Side-chain substitutions in a minibinder against flagellin

The target was flagellin from Alphaproteobacteria.

Target sequence: MTALLSRNPAAAYRRVEVDARIEAARGGELTRICLEEVVTALGQALLAIERNPGVAPREALARAHGIALWLGRSVDPANPLHEALVQFYGGLASLIRRNMVRAVPEEIAQVRCDFADLLEAAEAS

Starting binder sequence: HKPKDITDEELIKAVKKLADIVKAMGVSLHKAKVFARLIKRYFQNNIFVSDEQIKIIDKILEEFVEYMRRAQ

This is the structural model for those sequences.
């Protein structure tokens, strides 16, 4: 409980600014990692269906769903496409959840393509 | 699912607004094609659009991609 030792307001302000810059950089890297993980998880879901048709691949879909929800909450408010991205992630998450009940491989594949496109759009040139 | 009804005028304005944002970002032709696919998927997934409205989306996005191609 030594956080109270930071008694210089100017120093505290500068630390917050530096932390925000580090957080923003890590946030961009985390977004890319999460997009890669969703694409991987949806690929695993498609493979699981191939191996056991008629059984919903709930573990892989649950992982993809949780990451999609996080991506929607993590869109930078300063992004010019913020509103559209939040809504899109939410809709994709809904499609993933529906497929946990009854898997439609073509729908899972399309959602995987959508996340792959989101990853492509997010990549630095 | 939460589909929303949209008029043709509202749809045209919304699609053009998103395309204009992407134009302002200065992306490559490749990324412009990626964004075009994403814009179409956004409307198809989150807004109820008729088959005729899909044609409107396609036309606007084809013009957007052609604009970006010529700007290369």
């Amino acid at each position: 409980m030594t956080a109270l030792l930071s008694r210089n307001p100017a120093a505290a302000y500068r630390r917050v600014e530096v932390d925000a810059r580090i957080e923003a950089a890590r946030g961009g890297e985390l977004t890319r990692i999460c997009l890669e993980e969703v694409v991987t998880a949806l690929g695993q879901a498609l493979l699981a269906i191939e191996r056991n048709p008629g059984v919903a691949p709930r573990e892989a879909l649950a992982r993809a769903h949780g990451i999609a929800l996080w991506l929607g909450r993590s869109v930078d408010p300063a992004n010019p496409l913020h509103e559209a991205l939040v809504q899109f992630y939410g809709g994709l998450a809904s499609l993933i959840r529906r497929n946990m009940v009854r898997a439609v491989p073509e729908e899972i594949a399309q959602v995987r393509c959508d996340f792959a496109d989101l990853l492509e759009a997010a990549e630095a040139s | 699912h939460k589909p929303k009804d949209i008029t043709d005028e509202e749809l045209i304005k919304a699609v053009k607004k998103l395309a204009d944002i992407v134009k302002a970002m200065g992306v490559s032709l490749h990324k412009a094609k990626v964004f075009a696919r994403l814009i179409k998927r956004y409307f198809q997934n989150n807004i109820f659009v008729s088959d005729e409205q899909i044609k409107i989306i396609d036309k606007i996005l084809e013009e957007f991609v052609e604009y970006m191609r010529r700007a290369q």

All structures, and the effect of every substitution, were computed rather than measured.

1. With I21R and V34M, predicted affinity fell steeply. In the parent sequence, Ile21 in the binder's first helix rested against the target's loop residues Pro80 and Leu81, while Val34 in the second helix met target Asp117, Glu120 and Ala121. The variant could not be placed reliably. A charge beside the nonpolar loop may have been costly, but the longer methionine could also have contributed.

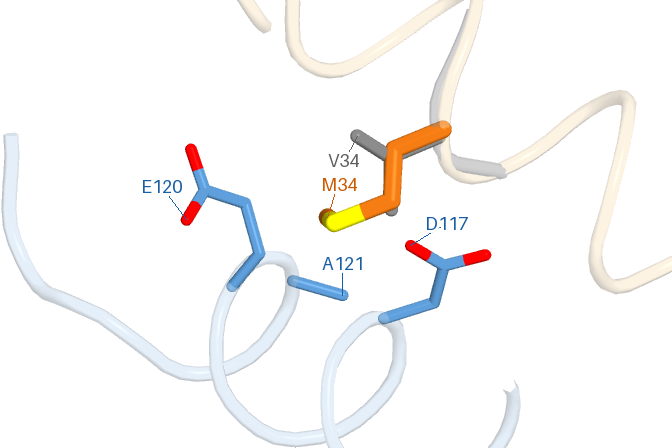
V34M overlaid on the parent's pose, with the old side chain gray, the new one orange, and target Asp117, Glu120 and Ala121 blue. The close-ups each come from a single predicted structure, whose polar contacts are dashed; the description keeps to bonds found in a majority of the models.

2. L18Y with N46S was strongly disfavored by the calculation. Leu18, in the first helix, had only grazed target Leu81 and Ala84, and Asn46, in the second, had hydrogen-bonded to the backbone of target Gln87. No dependable binding mode emerged. Tyrosine may have crowded its surroundings, or serine may have been too short to replace asparagine.

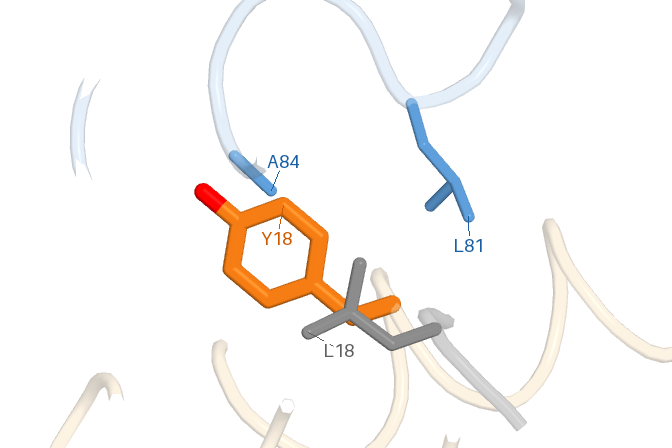
L18Y beside target Leu81 and Ala84.

3. L18S and I21R together were predicted to diminish binding greatly. Both put polar side chains where the first helix had presented nonpolar ones to target Leu81, and the binder's position became uncertain. I21R had now appeared in two poor variants, though never alone.

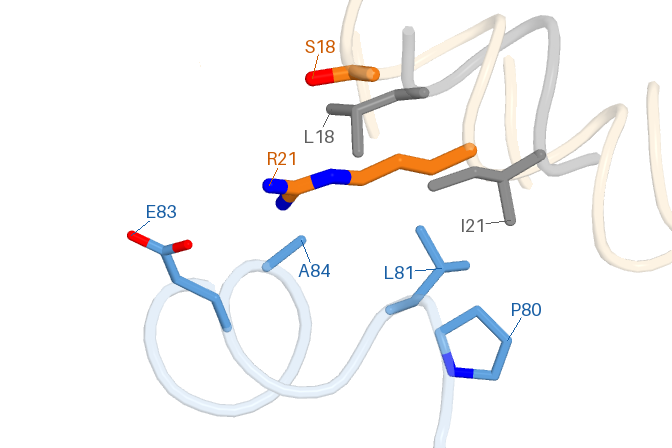
L18S and I21R near target Pro80, Leu81 and Ala84.

4. The pair V34I and R37Q was expected to hurt binding badly. Arg37, in the second helix, had formed a salt bridge with target Asp117, which neutral glutamine cannot reproduce. Isoleucine added only a little bulk nearby. Lost charge pairing was a plausible cause, but this variant gave no trustworthy complex and did not separate the substitutions.

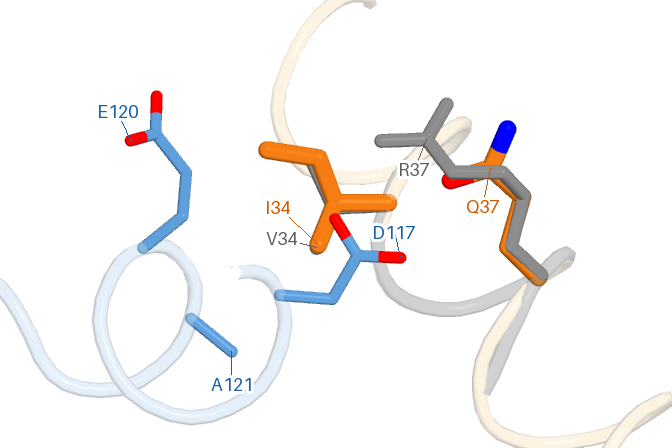
V34I and R37Q superimposed on the parent's pose, with target Asp117, Glu120 and Ala121.

5. H30N alone lowered predicted affinity sharply. His30, in the second helix, had lain against target Glu120 and hydrogen-bonded to it. Asparagine can also form hydrogen bonds, but it may have lacked the ring's reach and surface. Its own contacts could not be established.

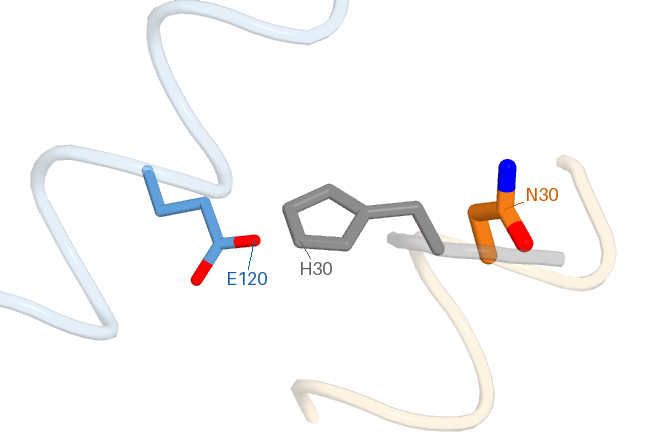
H30N next to target Glu120.

6. Y42F was predicted to boost binding, and this variant became the parent sequence. Tyr42, in the second helix, had sat against target Ala84, Gln87 and Phe88 and hydrogen-bonded to Gln87. Phenylalanine kept those neighbors without the hydrogen bond, and binder Met25 gained contact with target Leu81. The ring apparently mattered more than the hydroxyl: an interface hydrogen bond does not always repay the cost of removing a polar group from water.

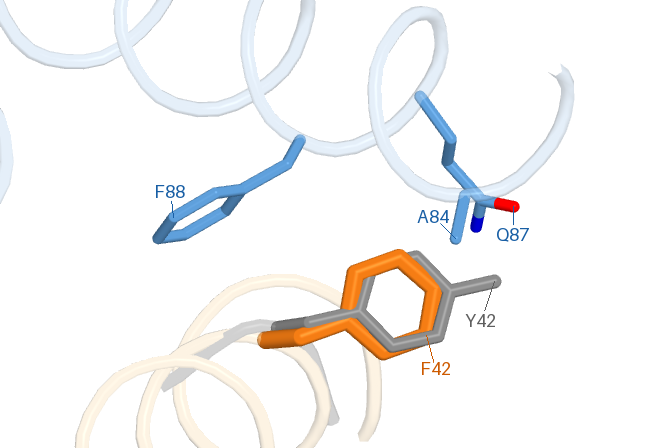
Y42F among target Ala84, Gln87 and Phe88.

7. The calculation heavily disfavored F35A. From the second helix, Phe35 had spanned target Leu81 and Ala121, residues far apart in sequence. Trimming the ring to a methyl group probably left a gap between them, and the binder had no well-defined placement.

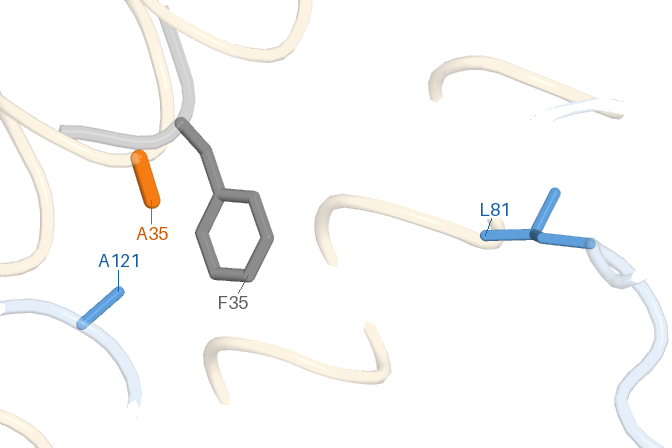
F35A with target Leu81 and Ala121.

8. Combining I21M with K31L caused a large fall in predicted affinity. Lys31, in the second helix, had hydrogen-bonded to the backbone of target Ala121 and Glu123, which a leucine side chain cannot do. Methionine also replaced a branched side chain with a more flexible one beside target Pro80 and Leu81. The modelled complex was unreliable, and either substitution could have been responsible.

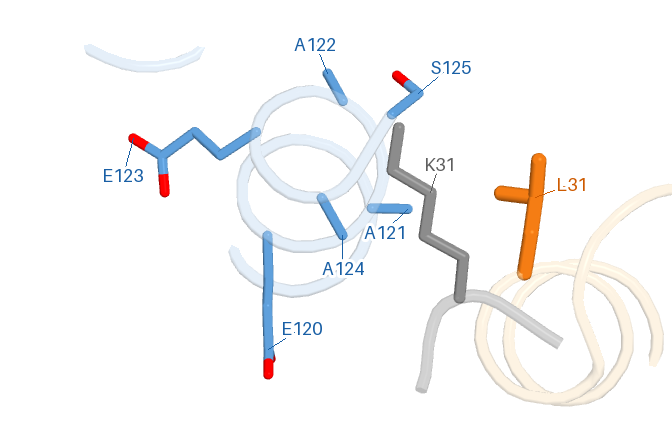
K31L beside the target stretch from Glu120 to Ser125.

9. I21V with N46S was expected to hurt binding severely. The smaller Val21 still reached target Leu81 but lost Pro80. Ser46 made no consistent contact, whereas Asn46 had brushed target Gln87, Phe88 and Gly91. Binder Lys31 also lost its hydrogen bond to target Ala121, and binder Val34 its contact with that residue, suggesting that small truncations had loosened the wider interface.

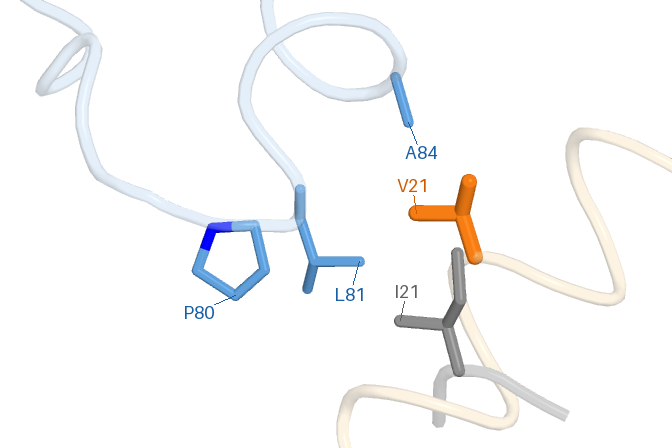
I21V near target Pro80, Leu81 and Ala84.

10. Predicted affinity dropped markedly with H30R and N46T. Arg30 replaced histidine's hydrogen bond to target Glu120 with a salt bridge, while Thr46 kept only a glancing contact with target Gln87. Elsewhere, binder Met25, Phe42 and Asn45 lost contact with target Leu81, Phe88 and Leu95, respectively. The new charge pair apparently could not offset poorer packing.

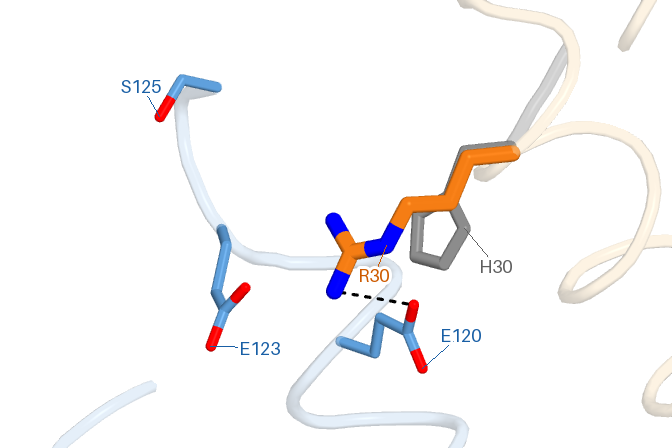
H30R with target Glu120, Glu123 and Ser125.

11. H30K plus V34Y was strongly disfavored by the calculation. Lysine could in principle have paired with target Glu120, but no credible arrangement was found. Tyrosine may have been too large for valine's place against target Asp117, Glu120 and Ala121, although losing the histidine could have been enough by itself.

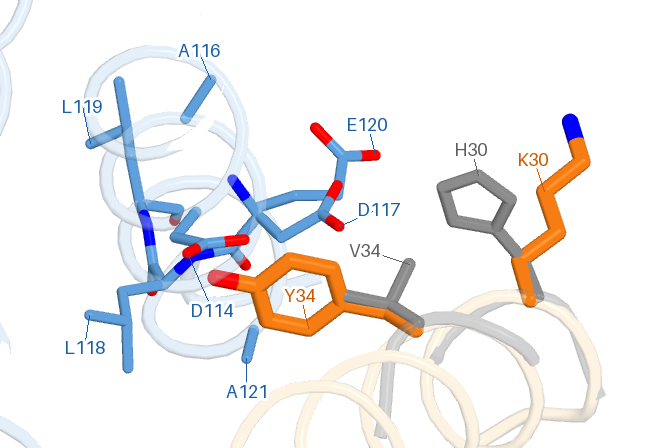
H30K and V34Y overlaid on the parent's pose, near target Asp117, Glu120 and Ala121.

12. K31S was predicted to diminish binding substantially. The binder no longer settled into a clear position. Serine is polar but probably too short to reach the backbone of target Ala121 and Glu123. Together with the leucine variant, this suggested a need for both length and a hydrogen-bond donor.

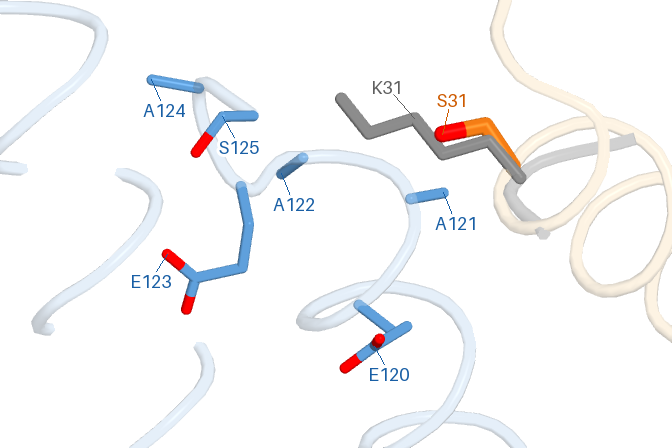
K31S set onto the parent's pose, alongside target Glu120 through Ser125.

13. With F35Y and N45V, predicted affinity rose, and both substitutions joined Y42F in the parent sequence. Tyr35 preserved the ring's contacts with target Leu81 and Ala121. Farther along the second helix, Asn45 had rested on target Leu95, whereas Val45 also engaged Phe88 and Gly91. A nonpolar side chain plausibly suited this hydrophobic patch better, but neither substitution was tested alone, so the gain belonged to the pair.

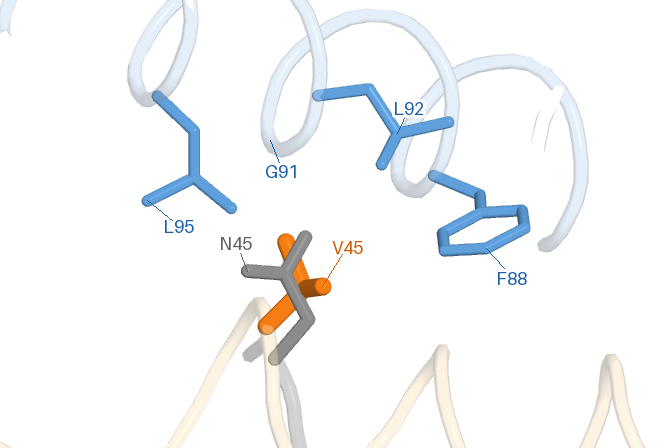
N45V facing target Phe88, Gly91, Leu92 and Leu95.

14. L38A and F42E together sent predicted affinity far below that of the parent sequence. Leu38, in the second helix, had nestled against target Phe88, Asp117 and Leu118, and binder Phe42 had also touched Phe88. The variant lacked a reliable bound structure. Alanine likely opened a cavity, while glutamate brought a charge to a largely nonpolar surface.

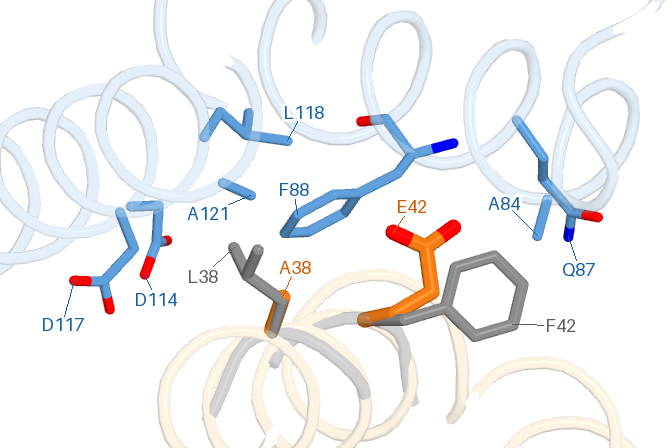
L38A and F42E superimposed on the parent's pose, with target Ala84, Gln87, Phe88, Asp117 and Leu118.

15. R41Y was expected to hurt binding greatly. Arg41, in the second helix, had lain along target Phe88, Gln110 and Asp114 and formed a salt bridge with Asp114. Tyrosine offered packing surface but no positive charge, which may explain why no convincing complex was predicted.

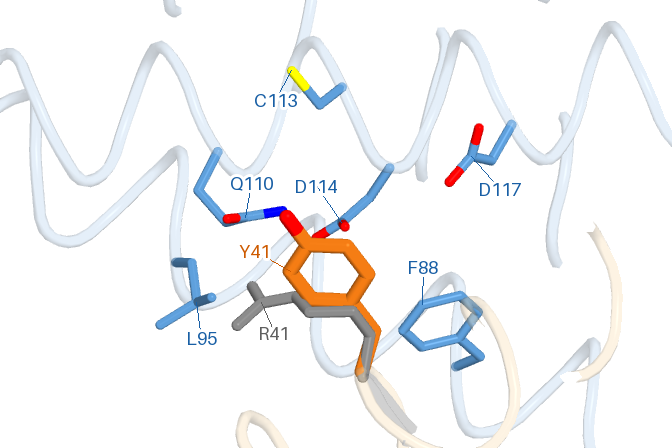
R41Y overlaid on the parent's pose, near target Phe88, Gln110 and Asp114.

16. The calculation disfavored R41N with F42L by a wide margin. Asparagine was short and neutral where arginine had paired with target Asp114, and leucine, though hydrophobic, lacked the ring that had met target Phe88. The new contacts were uncertain. Because replacing Arg41 alone had already been costly, this variant said little about leucine itself.

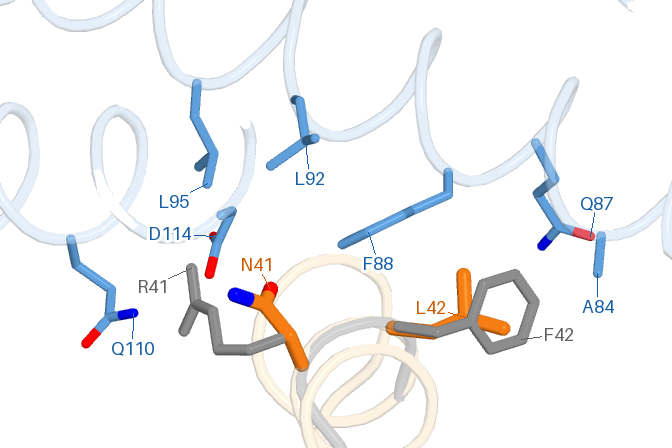
R41N and F42L set onto the parent's pose, with target Gln87, Phe88, Gln110 and Asp114.

17. V34I left predicted affinity essentially unchanged, and the parent sequence was retained. Ile34 kept valine's contacts with target Asp117 and Glu120, though not Ala121. This tolerance pointed to R37Q as the likelier cause of the loss in variant 4, although the parent sequences differed.

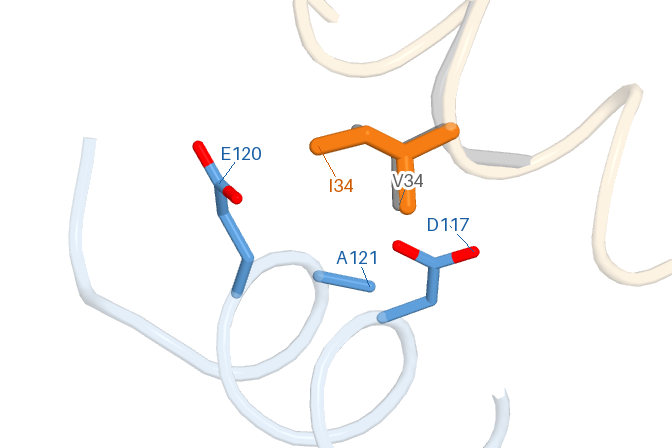
V34I beside target Asp117, Glu120 and Ala121.

18. L38K was predicted to diminish binding drastically. Although target Asp117 offered a possible charge partner, the binder could not be positioned with confidence. Leucine had also adjoined target Phe88 and Leu118, and burying a charge there probably cost more than a salt bridge could return.

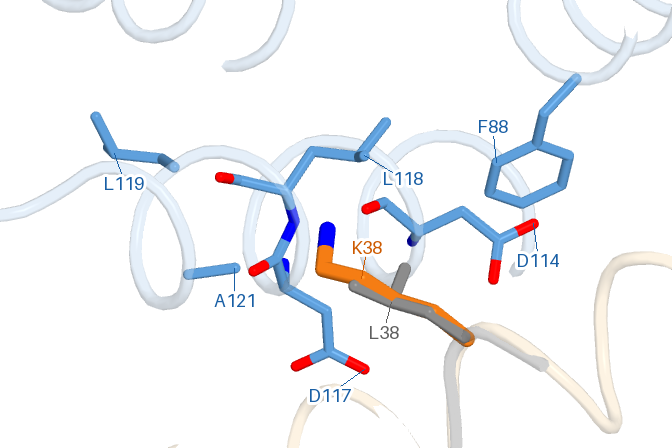
L38K superimposed on the parent's pose, among target Phe88, Asp117 and Leu118.

The best design was variant 13, which carried F35Y, Y42F and N45V and had a much higher predicted affinity than the starting binder.

Final binder sequence: HKPKDITDEELIKAVKKLADIVKAMGVSLHKAKVYARLIKRFFQVNIFVSDEQIKIIDKILEEFVEYMRRAQ

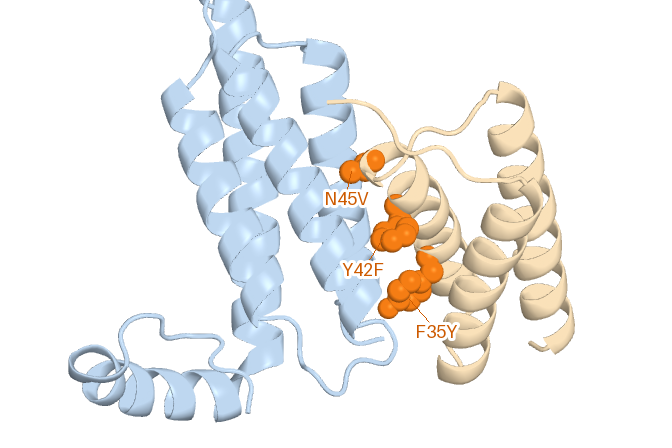
The final complex, with the target pale blue, the binder pale orange, and the side chains from F35Y, Y42F and N45V as orange spheres.

Against this target, the predictions favored a hydrophobic center on the binder's second helix: leucine at 38, phenylalanine at 42 and valine at 45 around target Phe88, with an aromatic ring at 35 spanning target Leu81 and Ala121. From the first helix, nonpolar Ile21 and Met25 covered target Pro80 and Leu81. Binder position 34 accepted either valine or isoleucine.

Around that center, the predictions favored polar side chains of particular reach: arginines at 37 and 41 for target Asp117 and Asp114, histidine at 30 for target Glu120, and lysine at 31 for the target backbone at Ala121 and Glu123. Asparagine remained the safest choice at 46, though it was never replaced alone. The calculation disfavored variants that put charges on the nonpolar patches, cut down large hydrophobic side chains or removed the arginine salt bridges.